Q: The target is a copper-binding protein from unclassified Limnohabitans.

Target sequence: MVKFLKPMLSVLVLCGGLSCGMTGMAQTAPQTPQTRSSAAAFTEAEVKKVDLSTGKVTLRHGEIKSLDMPPMTMVFTVKDKSLLQGVVAGDQVRFVVVSENGKLVITELVK

Starting nanobody, numbered sequentially rather than by an antibody scheme: EVQLVESGGGLVQAGGSLRLSCVASGITSSLERAAWYRQPPGNERDWVATITETKIMYADSVKGRFTVSRDNAKNTLYLQMNSLEPEDTATYYCWDADSKIWGQGTLVTVSS

Modelled complex:
Amino acid sequence: MVKFLKPMLSVLVLCGGLSCGMTGMAQTAPQTPQTRSSAAAFTEAEVKKVDLSTGKVTLRHGEIKSLDMPPMTMVFTVKDKSLLQGVVAGDQVRFVVVSENGKLVITELVK
Amino acid sequence: EVQLVESGGGLVQAGGSLRLSCVASGITSSLERAAWYRQPPGNERDWVATITETKIMYADSVKGRFTVSRDNAKNTLYLQMNSLEPEDTATYYCWDADSKIWGQGTLVTVSS
């Protein structure tokens, strides 16, 4: 009686389907939702002139996206004259501007 | 190719009026977000007025004297300038925010 047994163990990894779900979980990088609101829309500028008596400043500013305004030089009114304290021509600053009743007003200005 | 062409500039006496036009070509619905700027001789370009679908804004120096308007059917932006002063002397430029294009400018000279 000849019993010829050749177990062919070539195919045993059919359980690989379960590992697909774990691969997705292992690569869940925390995607912080990008802040899409204009919490602080700072614009870079060079100070060209300061007029403390009127609360006005002349800025050579970059693009102001919230106003669809190109890079240019213009005069702004500050909301509070204290924002101009210690600010002189030639300074590099960052600022926030808003529209109030059809006027452009600087609400923040920092060096 | 998109172009903006300003017209209506010229010499006017103080207290007079002018209307500037800016015609957009190569644009089907442009000038929806548009503005007027001016450059006095020897100075930087200054903002004058902005018009969008929702708001109209003016520089303090022109408020109450200048009126911006738009005719969408003609693809044309207007600037009505009243009570002109010598300080209003400048080259006036049209700006379209969507195409990011400047016009070539039109010179306004206000004599005393």
């Amino acid at each position: 009686m000849v019993k010829f047994l050749k177990p062919m163990l070539s195919v045993l990894v059919l359980c690989g389907g379960l590992s697909c779900g774990m691969t997705g979980m292992a690569q869940t990088a925390p995607q912080t939702p990008q802040t899409r609101s204009s919490a602080a829309a700072f614009t870079e500028a060079e100070v060209k002139k300061v007029d403390l008596s009127t609360g006005k400043v002349t800025l050579r500013h970059g693009e102001i996206k919230s106003l669809d305004m190109p890079p240019m030089t213009m005069v702004f009114t500050v909301k509070d004259k204290s924002l101009l304290q210690g600010v002189v021509a030639g300074d590099q600053v960052r600022f926030v501007v808003v529209s109030e009743n059809g006027k452009l007003v600087i609400t923040e200005l920092v060096k | 190719e998109v172009q903006l062409v300003e017209s209506g500039g010229g010499l006017v006496q103080a207290g007079g009026s002018l209307r500037l036009s800016c015609v957009a070509s190569g644009i089907t619905s442009s000038l929806e977000r548009a503005a007027w700027y001016r450059q006095p001789p020897g100075n930087e370009r200054d903002w004058v007025a902005t018009i969008t679908e929702t708001k109209i804004m003016y520089a303090d120096s022109v408020k109450g004297r200048f009126t911006v308007s738009r005719d969408n059917a003609k693809n044309t932006l207007y600037l009505q300038m009243n009570s002109l002063e010598p300080e209003d002397t400048a080259t006036y430029y049209c700006w379209d925010a969507d195409s990011k294009i400047w016009g070539q400018g039109t010179l306004v000279t206000v004599s005393s």

A: Every structure and binding outcome here is computed, not measured.

Q: What does Y58N/A97F do to the nanobody?

A: It ranks far lower than the start, which remains the baseline. Originally, Y58 in CDR2 grazes target G102, and A97 in CDR3 rests against target D68. The variant has no reliable placement. A bulky ring may fit poorly beside that aspartate, but either replacement could be responsible.

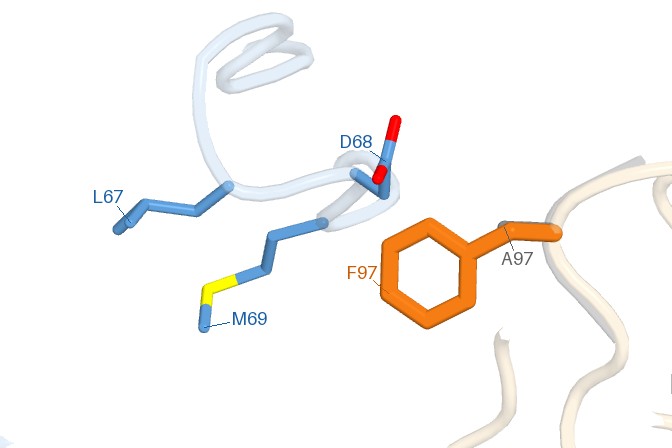
A97F is overlaid on the earlier pose near target L67, D68 and M69, with the old side chain gray, the new one orange and target residues blue. These views use one predicted model apiece and draw its polar contacts as dashes; the text goes by what most predictions agree on, which may be fewer bonds.

Q: What about T54D in CDR2?

A: The ranking is essentially unchanged, so T54 stays. Neither threonine nor aspartate makes a consistent target contact here, which may be why the added charge matters little.

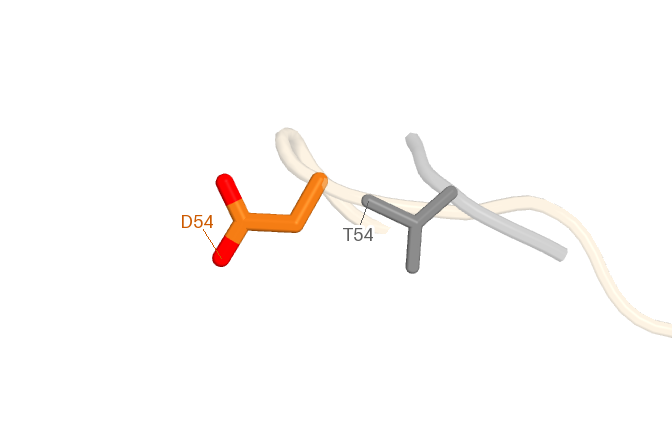
T54D is shown, with no target residue close enough to draw.

Q: How does R33F/A97S fare?

A: The predicted effect is strongly negative. In the baseline, R33 in CDR1 forms a salt bridge with target D68, which binder A97 also touches. Phenylalanine cannot supply that charge, and serine makes a small nonpolar contact polar. The model cannot place the variant confidently, and the two effects remain entangled.

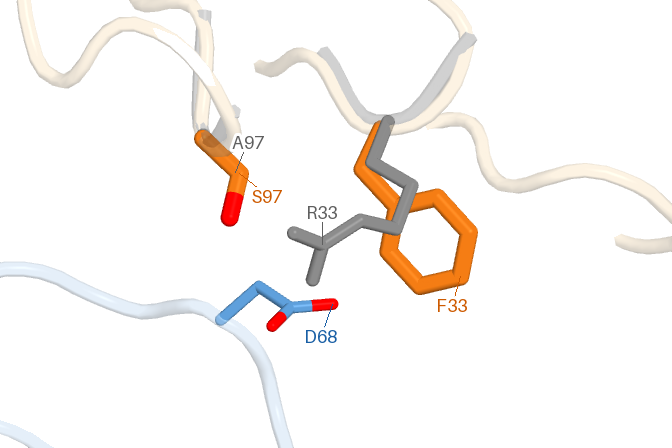
R33F/A97S is overlaid on the earlier pose beside target D68.

Q: And M57T/W95F?

A: It ranks far worse, with no dependable pose. M57 in CDR2 only brushes target S99 and L104, but W95 in CDR3 lies against target P70 and hydrogen-bonds to the backbone of target D68. Phenylalanine lacks tryptophan's ring NH, so that bond is a plausible loss, though this pair does not isolate it.

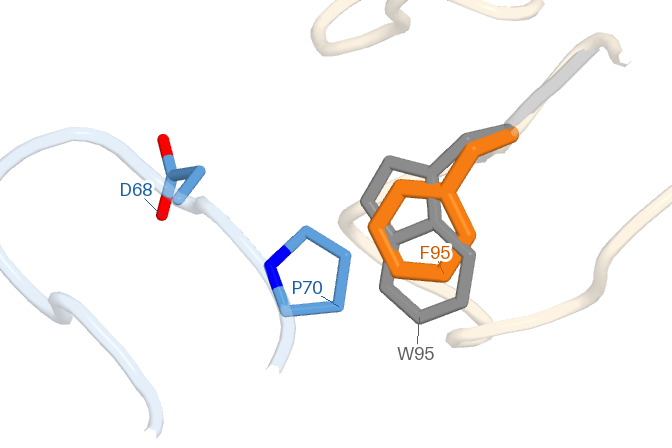
W95F is overlaid on the earlier pose beside target D68 and P70.

Q: What happens with K100H?

A: The design is much less likely to bind, by the model. K100 in CDR3 makes a salt bridge with target E63. Histidine is shorter and mostly neutral, so it probably cannot keep that link, which this baseline may depend on. No trustworthy pose emerges.

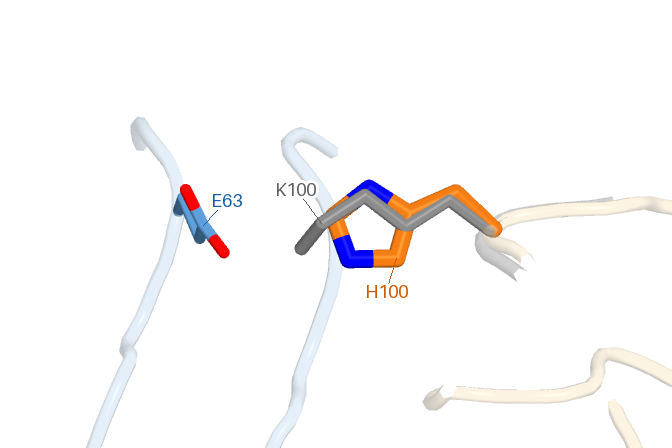
K100H is overlaid on the earlier pose beside target E63.

Q: Where does I56Q/W95M land?

A: It ranks lower, and its placement is uncertain. I56 in CDR2 has no regular target contact to lose. Methionine at binder position 95 offers neither a hydrogen-bond donor for target D68 nor a flat ring for target P70, making it the likelier cause.

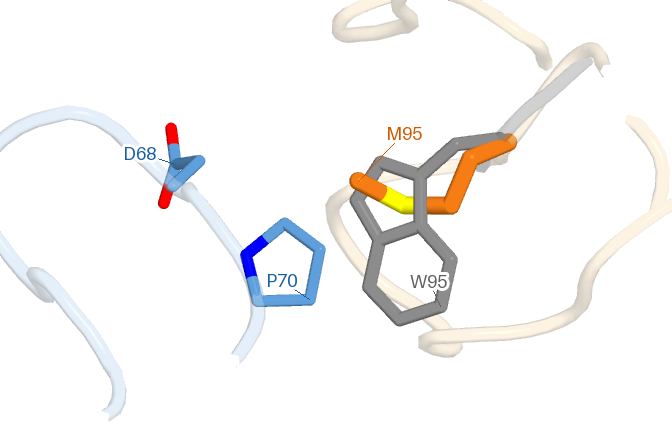
W95M is overlaid on the earlier pose beside target D68 and P70.

Q: What does E32R in CDR1 do?

A: The modelled interaction gets stronger, and this becomes the baseline. Neither side chain steadily touches the target, although binder framework residue D60 gains a backbone-to-backbone hydrogen bond with target G102. The charge reversal may act indirectly; the contacts do not show how.

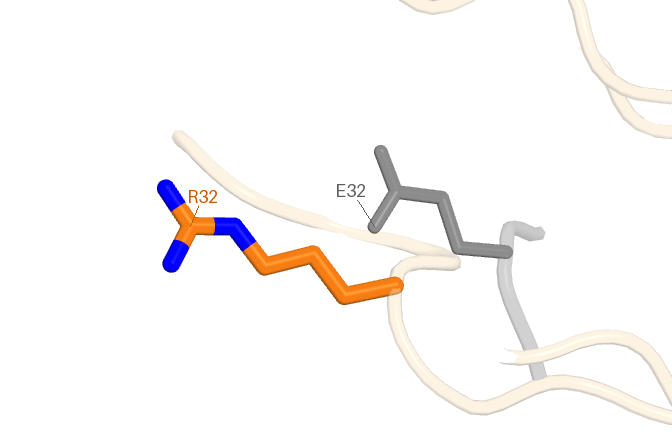
E32R is shown, with no target residue close enough to draw.

Q: How about R33H/W95T?

A: It ranks far below the new baseline. The pair removes both the arginine that bridges to target D68 and the tryptophan that meets that residue's backbone and target P70. The shorter side chains probably cannot stand in for them, and the model settles on no convincing pose.

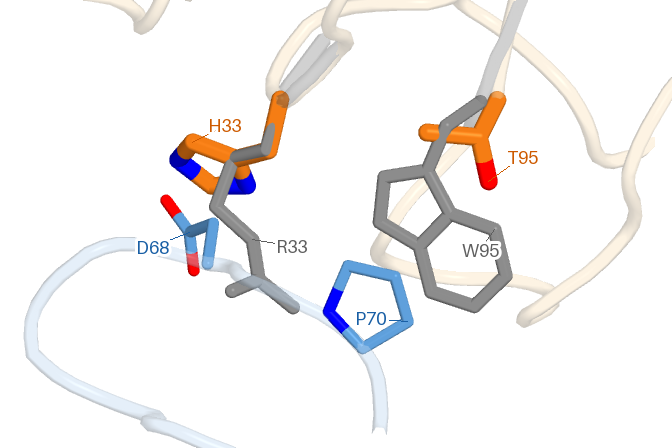
R33H/W95T is overlaid on the earlier pose beside target D68 and P70.

Q: What comes of E53P/M57R in CDR2?

A: The predicted effect is positive, and both replacements join the baseline. Binder position 53 has no stable contact before or after. Binder M57 skims target L67 and S99, while R57 has no steady partner in this model. A stiffer loop or more positive charge might help, but direct contacts do not explain the gain.

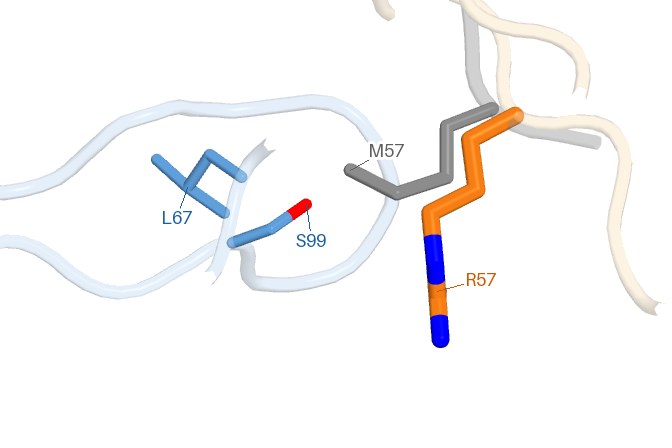
M57R is shown with target L67 and S99.

Q: And R33S/A59D?

A: The modelled interaction gets weaker, and the pose changes. Binder S33 loses the salt bridge to target D68. In CDR2, A59's faint contact with target G102 gives way to a salt bridge between D59 and target K56. The new charge pair apparently does not make up for what is lost.

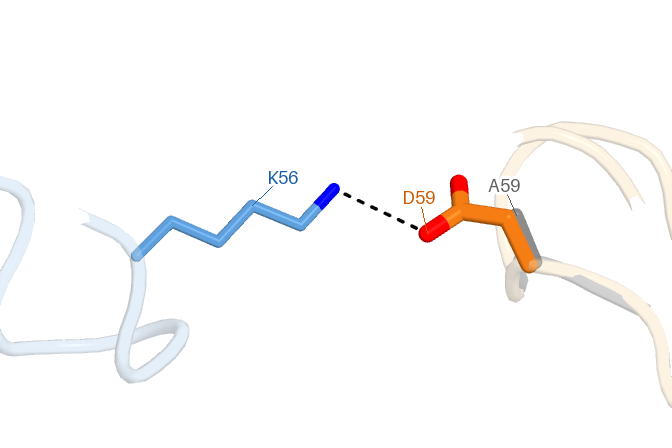
A59D is shown near target K56, with the old binder overlaid on the new pose.

Q: How does the round with R33P/Y58F go?

A: Binding becomes much less likely, by the model, and no reliable pose remains. Proline removes the charge that pairs with target D68 and may distort CDR1. Binder Y58, which only grazes target G102, loses its hydroxyl. That seems the milder change, but neither is tested alone.

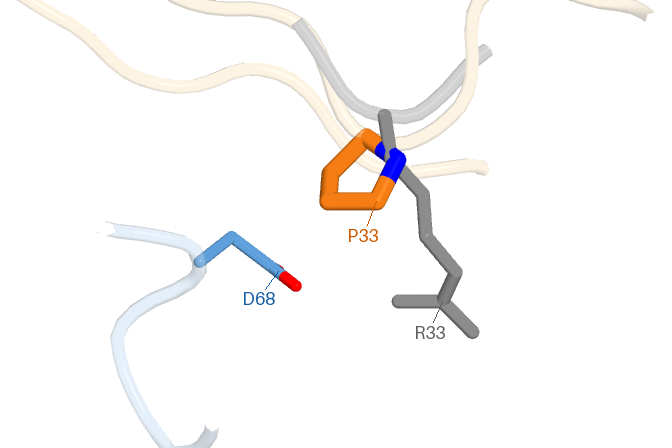
R33P is overlaid on the earlier pose beside target D68.

Q: What about R33W/K100V?

A: It ranks about level with the baseline and is not kept. The salt bridges to target D68 and E63 both disappear. In a different pose, binder W33 rests against target M72, while V100 has no steady contact. Hydrophobic packing may compensate, which suggests those bridges matter only in particular arrangements.

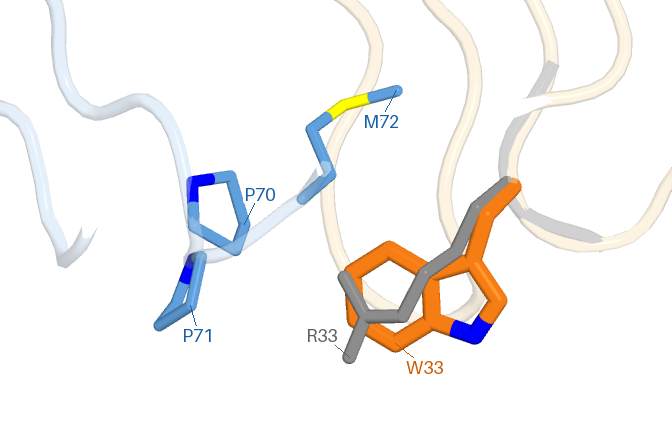
R33W is shown near target P70, P71 and M72, with the old binder overlaid on the new pose.

Q: What does T54E/A97R do?

A: It ranks higher and becomes the baseline. Binder position 54 still has no consistent contact. Where A97 now hardly reaches target D68, R97 forms a salt bridge with it, and binder R57 gains one too. Meanwhile, binder R33 and K100 lose their bridges to target D68 and E63. Two arginines converging on one aspartate plausibly explain the gain, though T54E may contribute.

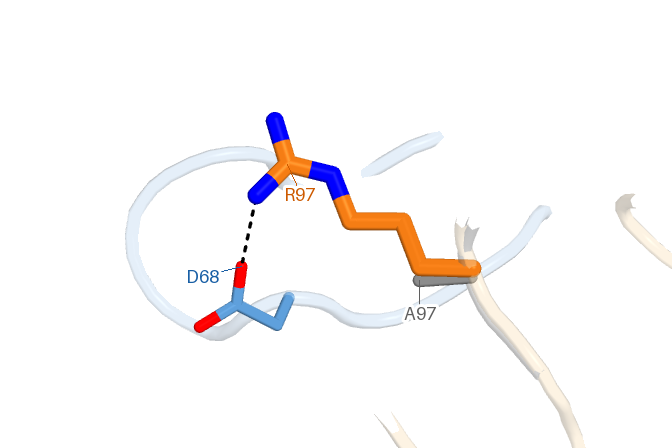
A97R is shown near target D68, with the old binder overlaid on the new pose.

Q: And T28G/S29A in CDR1?

A: The predicted effect is roughly neutral, so the baseline stands. Neither position holds a target contact before or after. Elsewhere, packing is lost between binder W47 and target M74, and between binder R57 and target L67, at no evident cost.

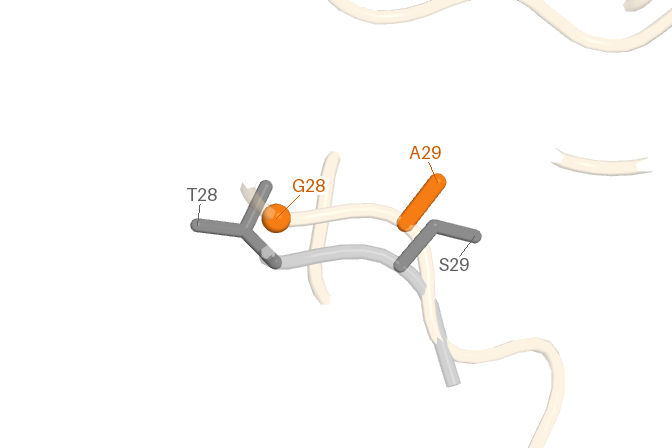
T28G/S29A is shown, with no target residue close enough to draw.

Q: How does T50S/I56S in CDR2 fare?

A: It ranks far worse and cannot be placed with confidence. Binder T50 only brushes target L67 and D68, and I56 has no steady partner, so the contacts explain little. The smaller side chains may give the loop less support.

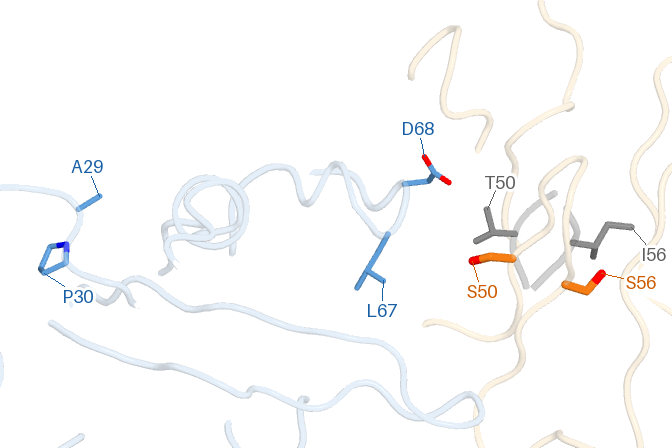
T50S/I56S is shown with target A29, P30, L67 and D68.

Q: What happens with T28G/R57L?

A: The modelled interaction gets much weaker. Binder position 28 has no regular contact either way. Binder R57, however, lies against target L67, hydrogen-bonds to its backbone and forms a salt bridge with target D68. Leucine keeps none of these, so it is the likelier cause.

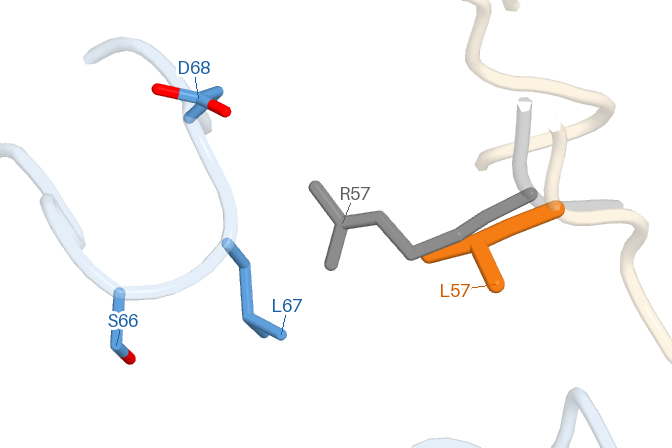
R57L is shown with target S66, L67 and D68.

Q: What about S30T in CDR1?

A: The ranking hardly moves, and S30 stays. Neither side chain engages the target consistently, so the extra methyl group probably has little to act on.

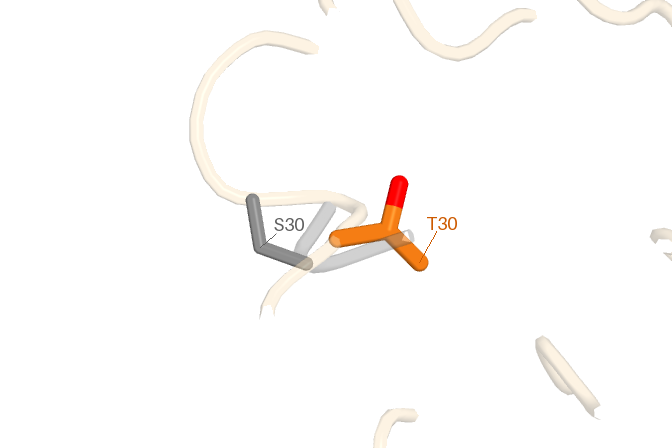
S30T is shown, with no target residue close enough to draw.

Q: And R57L alone?

A: The predicted effect is strongly negative. Leucine finds a contact with target G102 but gives up arginine's links to target L67 and D68. In the binder framework, E44 also loses target T58 and V75, and W47 loses target G102. With the replacement isolated, this baseline appears to need arginine's reach, charge and hydrogen bonding here.

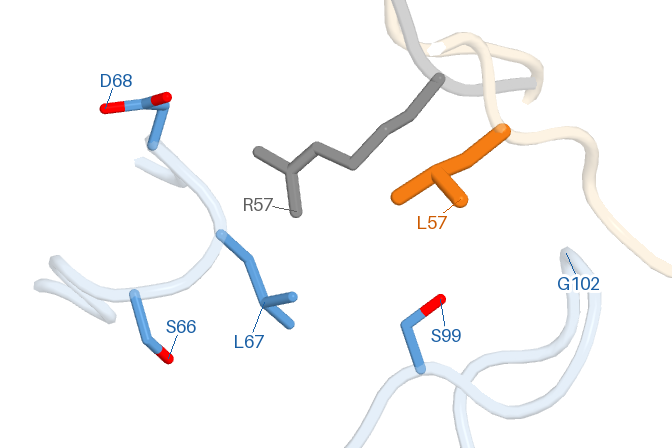
R57L is shown with target S66, L67, D68, S99 and G102.

Q: Which design is best overall?

A: The one carrying E32R/E53P/T54E/M57R/A97R. It ranks far higher than the start, and its predicted interface is confident.

Final sequence: EVQLVESGGGLVQAGGSLRLSCVASGITSSLRRAAWYRQPPGNERDWVATITPEKIRYADSVKGRFTVSRDNAKNTLYLQMNSLEPEDTATYYCWDRDSKIWGQGTLVTVSS

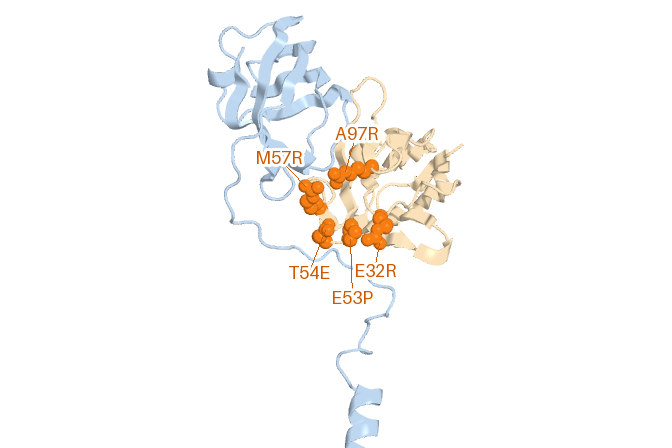
The final complex shows the target in pale blue and the binder in pale orange, with side chains that differ from the start as orange spheres.

Q: What does this target want from a binder?

A: The predictions favor long, positive side chains around target D68, best supplied here by binder R57 and R97, with R57 also bonding to the backbone of target L67.

They also favor aromatic cover for the neighboring hydrophobic surface. Binder Y37, W95 and W102 meet target P70, binder Y37 and R45 meet target M72, and binder W47 lies against target M69, M74, G102 and L104. Binder E44 rests on target T58, T73 and V75, while binder D60 and K63 hydrogen-bond to the backbone of target G102 and N101, respectively. Apart from W95, these are framework residues that no round varies, so their value is inferred from contacts alone.

The predictions argue against leucine at binder position 57 and, on the evidence of paired replacements only, against replacing W95 or shrinking T50 and I56 together. Removing a salt bridge generally ranks worse unless another contact takes over, and even a new bridge does not guarantee a predicted gain.